# An antibody Fv against a Bacteroidota response regulator

A surface that mixes exposed hydrophobic side chains with charged groups poses a double problem: a binder must cover the former without burying the latter unpaired. The target here, a response regulator from Bacteroidota (possibly one domain of it), presented such a surface. Every structure and binding effect below was computed by a predictive model, and none was measured.

Target sequence: MQKHILIIDDNKDLLTMLTAMLKTRGYQVSVSETAEAILDRVKEVKPDLIMMDMLLSGADGRDVCRLIKGDEAIAAIPLLMLSAYPQAVDDCLAAGADGFVEKPFDMKVLLSKLSSLHG

Starting Fv: VH: EVKLLESGGGLVKPGGSLKLSCTASGITLSNFLMSWVRQIPEKRLEWVASIKADGSTSYPDSVAGRFTISRDNVRNILYLQMSSLRSEDTALYYCARGRTLYYWGQGTLVTVSS VL: DIVMTQAAFSNPVTLGTSASISCRSTKSHLHEDAILLIYWYLQKPGQSPQLLIYQNSLRLSGVPNRFSSSGSGTDFTLRISRVEAEDVGVYYCAQNNFSPYTFGGGTKLEIK

The predicted pose of the binder on its target:
């Protein structure tokens, strides 16, 4: 079955690049540029994995992660947090993230991290 | 604050059975991947069971068919049912949260001896 | 299975000097092309293990910058500069990319 990834990041260029790359690797991809109504968005998309930027316009991705992990309907979805701040790994894991990726990232490393979360 | 506390360890003879419990506060166990990891005295750590938030389980060959991980979502308790115990199962058993084993309990000692 | 190998003891170190802890993995024929994501845990005397280094790159909160990690492929190193008394304990490397998840045997850091 094709795995479905939801990417939450306000960087449109990054979203475009990741979408193209992940689709060539056989993923279905949905995107969101904001955290507005994100719990409803996750429930609508029903992804197999969430990739979420820690710093979102109008929202802290760590707080959004806590909300997702506190919602019984969607908490089981693996969540990979992305951040340009490597020192944030502890806070992201404490918030309930299943993994962490430092920006900028090597695509081979990213793919290994995705595979370990959904496989 | 997240707190995990194991219990149910003790002395058991080879071939016997024992059920371990891990109680949790500060998290809802059913929302996370949870694992049991054992530590052979003064030696290595060994992963022995995981249960994902979706309920699926996994085990290494060394305990497959003998150990069963489960949880009670109402009481927020993680379990490890151990059967056909062998002397090499003697260890301190920890419960831990997540793929990264970010939170650990204090461990409960299981001794398998004639 | 991927076997993680560590020496049981570090060379004893004088406080304030550096220590290195090595971890070596086997290659699995089924996983030969995949990247291993290595974790370091510290178990201080009388305590449970605690995550110290995430995926051989990132220190957790409260871990001093005198801890650093290096290596890739099958050879990994944790280095501690200016060793302090509170660094005493057993250091474990682990991988959790490939089932079964496996740990090294642990390396005990000793102070002269």
């Amino acid at each position: 079955m094709q795995k479905h990834i939801l990417i939450i990041d306000d960087n449109k260029d990054l979203l475009t690049m990741l979408t193209a790359m992940l689709k060539t690797r056989g993923y279905q991809v949905s995107v969101s540029e904001t955290a507005e109504a994100i719990l409803d968005r996750v429930k609508e998309v029903k992804p197999d994995l969430i990739m979420m930027d820690m710093l979102l316009s109008g929202a802290d991705g760590r707080d959004v992660c806590r909300l997702i992990k506190g919602d019984e309907a969607i908490a089981a979805i693996p969540l990979l947090m992305l951040s340009a701040y490597p020192q944030a790994v502890d806070d992201c894991l404490a918030a309930g993230a299943d993994g962490f990726v430092e920006k900028p990232f090597d695509m081979k490393v990213l793919l290994s991290k995705l595979s370990s979360l959904h496989g | 604050e997240v707190k995990l506390l194991e219990s149910g360890g003790g002395l058991v003879k080879p071939g016997g059975s024992l059920k371990l419990s891990c109680t949790a506060s500060g998290i809802t166990l059913s929302n996370f991947l949870m694992s049991w990891v054992r530590q052979i005295p003064e030696k290595r750590l060994e992963w022995v069971a995981s249960i994902k938030a979706d309920g699926s389980t996994s085990y290494p060959d060394s305990v497959a068919g003998r150990f069963t991980i489960s949880r009670d979502n109402v009481r927020n308790i993680l379990y490890l049912q151990m059967s056909s115990l062998r002397s090499e199962d003697t260890a301190l058993y920890y419960c831990a949260r997540g793929r990264t084993l970010y939170y650990w309990g204090q461990g409960t000692l299981v001794t398998v001896s004639s | 299975d991927i076997v993680m190998t560590q020496a049981a003891f570090s060379n004893p170190v004088t406080l304030g000097t550096s220590a290195s802890i090595s971890c070596r993995s086997t290659k699995s024929h089924l996983h030969e092309d995949a990247i291993l994501l290595i974790y370091w845990y510290l178990q201080k005397p009388g305590q449970s293990p605690q995550l110290l280094i995430y995926q051989n790159s990132l220190r957790l909160s409260g871990v001093p910058n005198r801890f650093s990690s290096s290596g890739s492929g099958t050879d990994f190193t944790l280095r501690i500069s200016r060793v302090e008394a509170e660094d005493v304990g057993v250091y474990y490397c682990a991988q959790n990319n490939f089932s079964p998840y496996t740990f090294g045997g642990g390396t005990k850091l000793e102070i002269k």

Binder residues carry H: (heavy) or L: (light), and target residues have no prefix. Numbering is sequential along each chain rather than following an antibody scheme. The starting Fv served as the first lead.

## H: threonine 28 to isoleucine; L: histidine 31 to arginine, alanine 34 to glutamate

None of these CDR-H1 and CDR-L1 residues touched the target consistently. The mutant was predicted to bind far more weakly and was discarded. It had no reliable pose, and the original contacts offered no explanation.

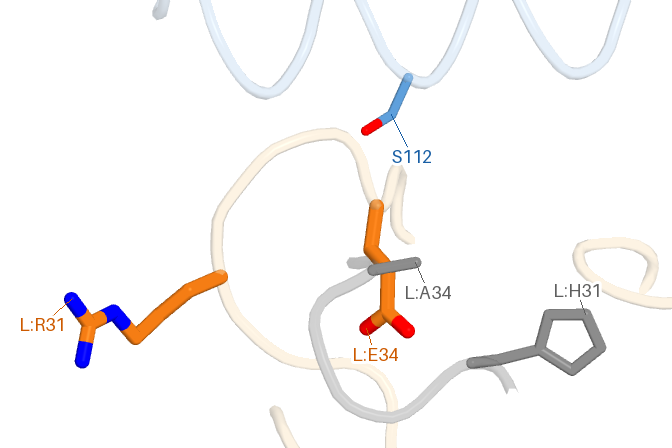
L: alanine 34 to glutamate and histidine 31 to arginine near Ser112, with old side chains gray, new ones orange and target residues blue. The close-ups each come from a single predicted structure, whose polar contacts are dashed; the description keeps to bonds found in a majority of the models.

## L: histidine 31 to arginine, alanine 34 to glutamate, isoleucine 35 to valine

Of these CDR-L1 residues, only L:Ile35 engaged the target, resting against Lys108 and Val109. Computed binding fell sharply, and the lead stood. Again no dependable pose emerged. Both mutants so far had added two charges to this loop, a possible but unproven cause.

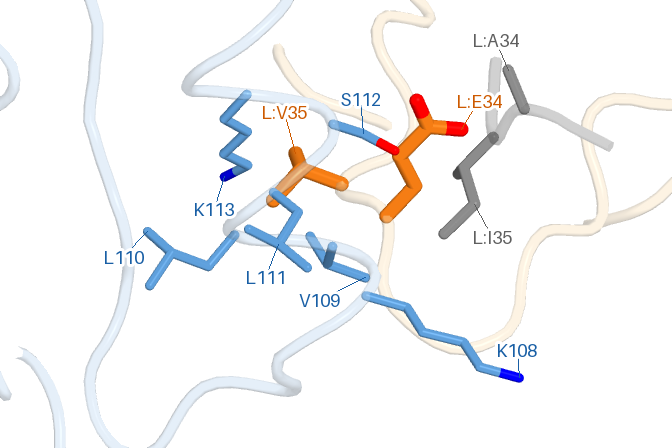
L: isoleucine 35 to valine and alanine 34 to glutamate, overlaid on the earlier pose beside target residues Lys108 through Lys113.

## H: asparagine 31 to isoleucine, arginine 97 to phenylalanine; L: leucine 37 to isoleucine

H:Asn31 (CDR-H1) hydrogen-bonded to the Lys69 backbone and touched Ala75. H:Arg97 (CDR-H3) bonded to the Leu93 backbone, and L:Leu37 (CDR-L1) lay against Lys113. The predicted effect was strongly negative, so the mutations were dropped. The model could not place this mutant with confidence, perhaps because two hydrogen-bonding side chains had become nonpolar.

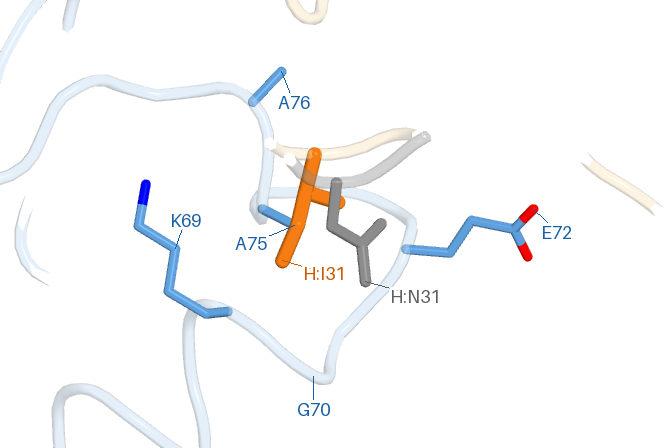
H: asparagine 31 to isoleucine, overlaid on the earlier pose near Lys69, Gly70 and Ala75.

## H: arginine 99 to phenylalanine; L: arginine 59 to isoleucine, leucine 60 to lysine

H:Arg99 (CDR-H3) contacted Leu117 and hydrogen-bonded to its backbone. In CDR-L2, L:Arg59 grazed Val89 and L:Leu60 rested on Asp90. This set was expected to hurt binding greatly and was rejected.

H:Phe99 lay against Asp98 and Leu117 without the hydrogen bond, while L:Lys60 touched Asp90 but formed no salt bridge. The pose shifted, removing the L:Gln55 bond to Lys113 and two light-chain packing contacts. These losses probably outweighed the new aromatic contact.

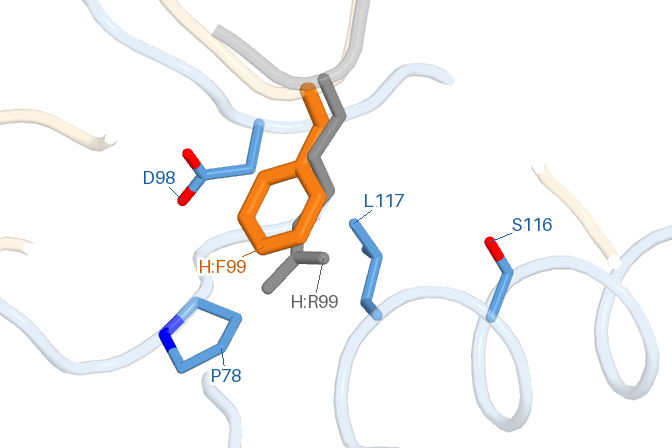
H: arginine 99 to phenylalanine near Asp98, Ser116 and Leu117.

## H: phenylalanine 32 to histidine; L: isoleucine 35 to valine, serine 99 to phenylalanine

H:Phe32 (CDR-H1) covered Lys69 and Gly96, and L:Ile35 met Lys108 and Val109. L:Ser99 (CDR-L3) had no lasting contact. Computed binding went up, and this mutant became the current lead.

H:His32 retained only Lys69, and L:Phe99 made no steady contact. L:Val35 traded its packing for a backbone hydrogen bond to Ser112, suggesting that the smaller side chain let the loop settle differently. CDR-H2 gained packing on Ala75 and Ala76, H:Arg97 moved its backbone bond from Leu93 to Ala94, and H:Asn31 released Lys69. No single mutation could be credited.

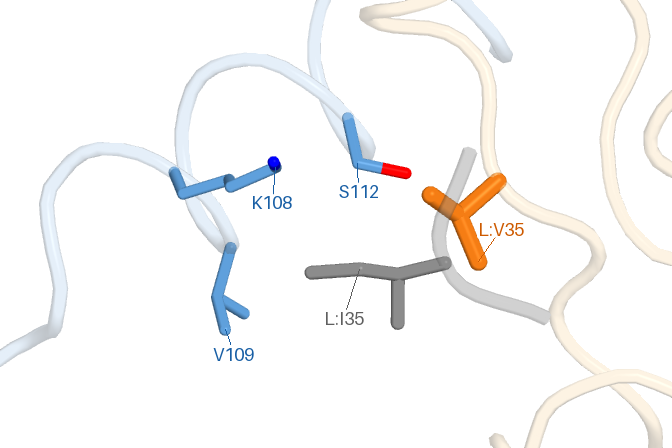
L: isoleucine 35 to valine near Lys108, Val109 and Ser112.

## H: serine 56 to asparagine, threonine 100 to serine; L: alanine 34 to glutamate, asparagine 56 to threonine

L:Ala34 brushed Ser112 and Ser115, while H:Thr100 (CDR-H3) brushed Leu93 and Asp98. Neither H:Ser56 (CDR-H2) nor L:Asn56 (CDR-L2) held a contact. The mutant was predicted to bind more tightly, and all four mutations were carried forward.

L:Glu34 packed against Leu111 and Ser112 and hydrogen-bonded to Ser115, whereas the other three new residues made little or no contact. H:Lys52 gained a bond to the Gly119 backbone and H:Asn31 regained Lys69, although some heavy-chain packing was lost. Glutamate's reach and polar tip plausibly suited this helix, but its presence in the first two mutants indicated that any benefit depended on context.

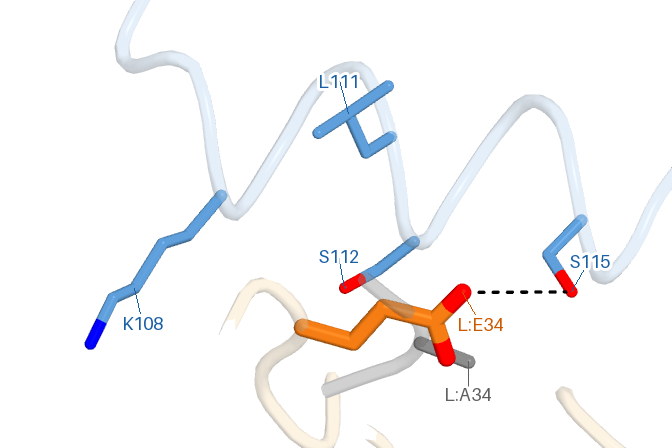
L: alanine 34 to glutamate near Leu111, Ser112 and Ser115, with the old binder overlaid on the new pose.

## H: serine 58 to histidine; L: histidine 31 to arginine, isoleucine 38 to valine

H:Ser58 (CDR-H2) and the two CDR-L1 residues lacked stable target contacts. The combination was predicted to weaken binding and was not kept. L:Arg31 approached the like-charged Arg25, while the H:Asn31 bond to Lys69 and L:Leu37 packing on Ser112 disappeared. Charge repulsion or altered loop support from L:Val38 could have contributed, but neither was isolated.

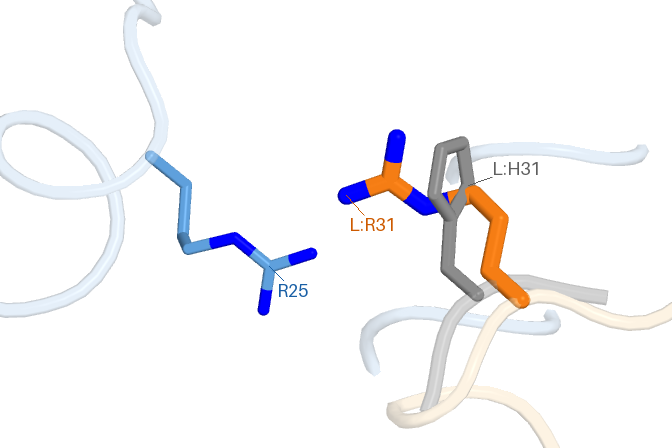
L: histidine 31 to arginine near Arg25.

## H: aspartate 54 to glycine; L: tyrosine 39 to isoleucine, tyrosine 54 to alanine

The framework residue L:Tyr54 packed against Val89, Leu93 and Phe100 and hydrogen-bonded to both the Phe100 backbone and Lys113. L:Tyr39 (CDR-L1) also bonded to Lys113, while H:Asp54 (CDR-H2) only grazed Ala76. Computed binding dropped steeply, leaving the lead unchanged.

Neither L:Ala54 nor L:Ile39 engaged the target, and L:Val35 lost its packing. A few new heavy-chain contacts apparently could not replace a ring over the hydrophobic patch and two hydroxyl partners for Lys113.

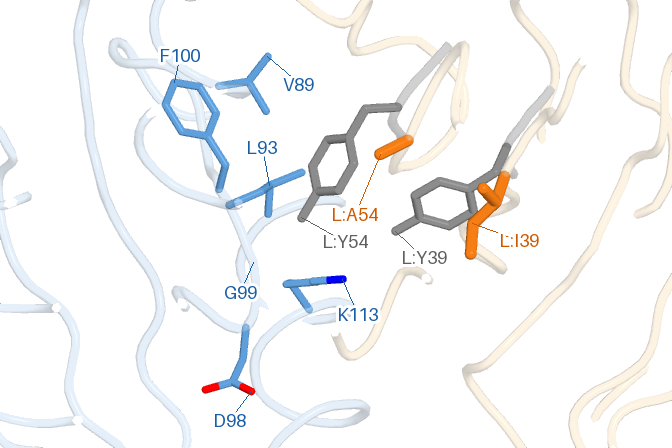
L: tyrosine 54 to alanine and tyrosine 39 to isoleucine near Val89, Leu93, Phe100 and Lys113.

## H: asparagine 31 to proline; L: leucine 37 to methionine, tyrosine 54 to proline, leucine 58 to methionine

H:Asn31 held Lys69 and Ala75, and L:Leu37 met Val109 and Ser112. L:Tyr54 bridged the hydrophobic patch and Lys113, with L:Leu58 (CDR-L2) also on Phe100. A large negative effect was predicted, and the mutant was set aside. No credible pose was found. The prolines removed hydrogen-bonding side chains and may also have distorted the backbone.

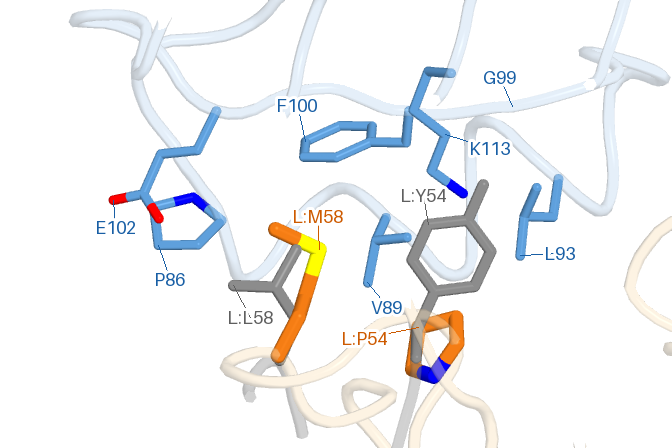
L: tyrosine 54 to proline and leucine 58 to methionine near Pro86, Val89, Leu93 and Phe100.

## H: lysine 52 to asparagine, alanine 53 to leucine, aspartate 54 to phenylalanine; L: glutamate 34 to serine

In CDR-H2, H:Lys52 bonded to the Gly119 backbone, H:Ala53 sat against Ala76, and H:Asp54 barely reached it. L:Glu34 engaged Leu111, Ser112 and Ser115. The mutations were expected to hurt substantially, and none was retained. The pose was unresolved. Shortening two polar side chains and adding bulk beside Ala76 were both plausible causes.

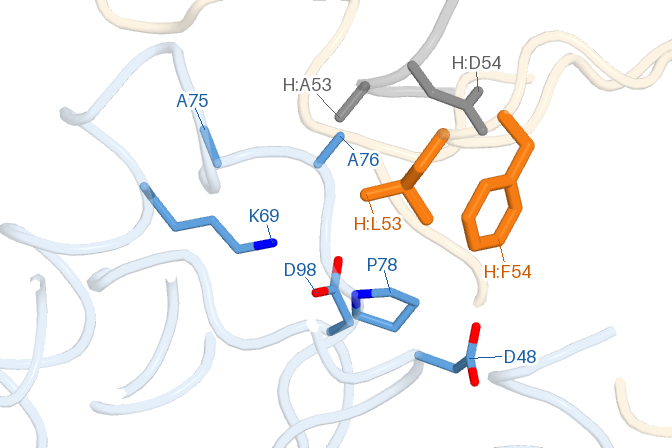
H: alanine 53 to leucine and aspartate 54 to phenylalanine near Lys69, Ala75, Ala76 and Pro78.

## H: serine 58 to histidine; L: histidine 31 to arginine, serine 57 to threonine

Like H:Ser58 and L:His31, L:Ser57 (CDR-L2) made no steady contact with the target. Together these mutations were predicted to strengthen binding, giving a new lead.

The contacts did not explain the gain, since the only new interaction put L:Arg31 near Arg25. That like-charge approach was evidently tolerable. The earlier mutant with H:His58 and L:Arg31 differed only at L:38 and L:57, so keeping L:Ile38, adding L:Thr57, or both accounted for the reversal. The lead now also contained all three mutations of the second mutant, underlining their dependence on background.

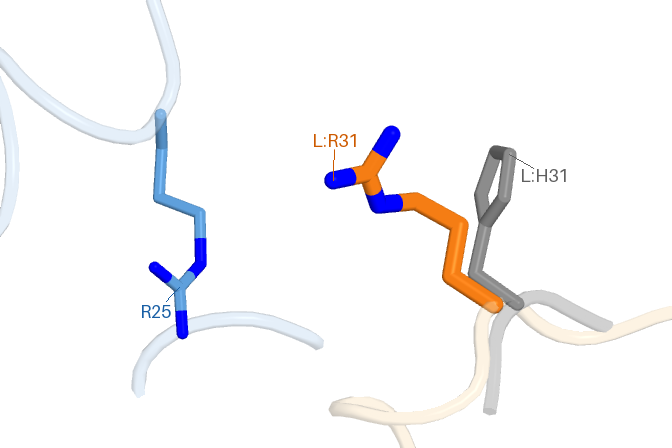
L: histidine 31 to arginine, shown with Arg25.

## H: arginine 97 to asparagine, tyrosine 103 to serine; L: tyrosine 54 to tryptophan

In CDR-H3, H:Arg97 lightly touched Leu93, Ala94 and Gly96, and H:Tyr103 skimmed Ala94. L:Tyr54 retained its packing and both hydrogen bonds. Predicted binding was far weaker, and the current lead remained. No trustworthy pose resulted. Tryptophan is larger and lacks the hydroxyl, so it may have fitted poorly, although the CDR-H3 mutations could also have been responsible.

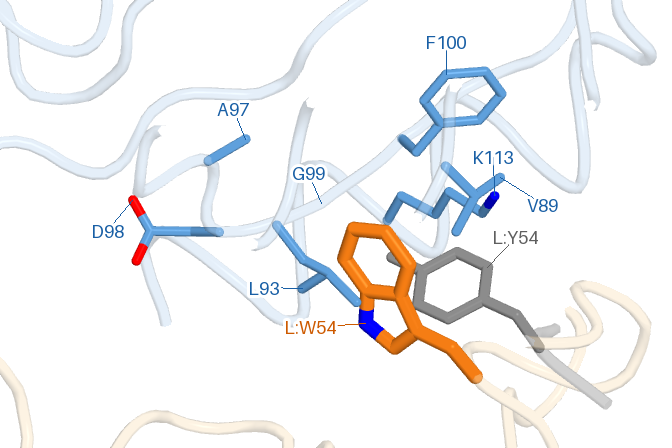
L: tyrosine 54 to tryptophan near Val89, Leu93, Phe100 and Lys113.

## H: asparagine 31 to arginine, histidine 32 to tyrosine; L: aspartate 33 to glutamate, tyrosine 54 to histidine

H:Asn31 touched Ala75, and H:His32 touched Gly96. L:Asp33 (CDR-L1) formed a salt bridge with Arg25 and packed against Leu111, while L:Tyr54 made its usual contacts. Computed binding went down markedly, so the mutant was not adopted.

H:Arg31 added contacts with Lys69 and Gly70, H:Tyr32 kept Gly96, and L:Glu33 kept the salt bridge but lost Leu111. L:His54 still covered Val89 and Leu93 but lost Phe100 and Lys113. The shorter ring was a likely cause, uncompensated by two new backbone bonds from CDR-H3.

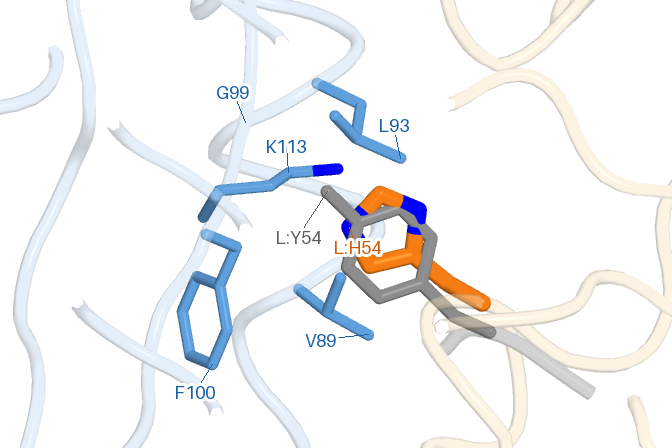
L: tyrosine 54 to histidine near Val89, Leu93, Phe100 and Lys113.

## L: glutamate 34 to isoleucine, leucine 37 to isoleucine, leucine 60 to isoleucine, phenylalanine 99 to asparagine

L:Glu34 bonded to Ser115 and lay against Leu111 and Ser112. L:Leu37 met Val109 and Ser112, L:Leu60 met Val89 and Asp90, and L:Phe99 had no steady partner. The predicted effect was large and negative, and the lead was retained.

The isoleucines preserved most of the packing, but L:Ile34 could not bond to Ser115 and L:Ile60 lost Val89. H:Arg99 exchanged Leu117 packing for a bond to Ser116. Nonpolar contact alone thus appeared insufficient at L:34, though the other mutations may have shared the cost.

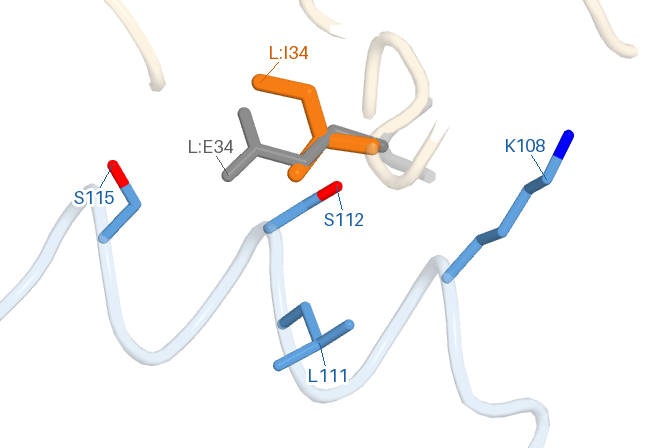
L: glutamate 34 to isoleucine near Leu111, Ser112 and Ser115.

## The final design

The best design was the lead that introduced L:Thr57. It carried H:His32, H:Asn56, H:His58 and H:Ser100, together with L:Arg31, L:Glu34, L:Val35, L:Thr56, L:Thr57 and L:Phe99. It was predicted to bind far more tightly than the start, with a confidently modelled interface.

Final Fv: VH: EVKLLESGGGLVKPGGSLKLSCTASGITLSNHLMSWVRQIPEKRLEWVASIKADGNTHYPDSVAGRFTISRDNVRNILYLQMSSLRSEDTALYYCARGRSLYYWGQGTLVTVSS VL: DIVMTQAAFSNPVTLGTSASISCRSTKSHLREDEVLLIYWYLQKPGQSPQLLIYQTTLRLSGVPNRFSSSGSGTDFTLRISRVEAEDVGVYYCAQNNFFPYTFGGGTKLEIK

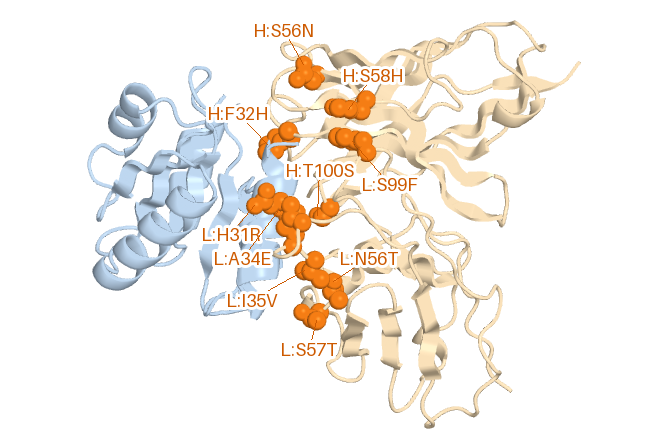
The final complex, with the target pale blue, the binder pale orange and side chains differing from the start as orange spheres.

## What the target wants from a binder

The predictions favored tyrosine at L:54, where one side chain covered Val89, Leu93 and Phe100 and bonded to the Phe100 backbone and Lys113. L:Tyr39 and L:Gln55 supplied further polar partners for that lysine, and L:Leu58 and L:Leu60 extended the hydrophobic cover. H:Tyr102 and L:Ser61 hydrogen-bonded to Asp90.

Along the helix from Lys108 to Ser115, the favored pattern was aliphatic packing from L:Val35 and L:Leu37 beside a long hydrogen-bond acceptor, L:Glu34. The acidic L:Asp33 paired with Arg25. On the heavy chain, the long basic side chains of H:Arg99 and H:Lys52 reached the target's C-terminal backbone, and the small H:Ala53 fitted against Ala76.

The predictions disfavored combinations that replaced L:Tyr54, made hydrogen-bonding residues nonpolar, introduced prolines or added bulk beside Ala76. Because mutations always came in groups, these preferences remain inferences about individual positions.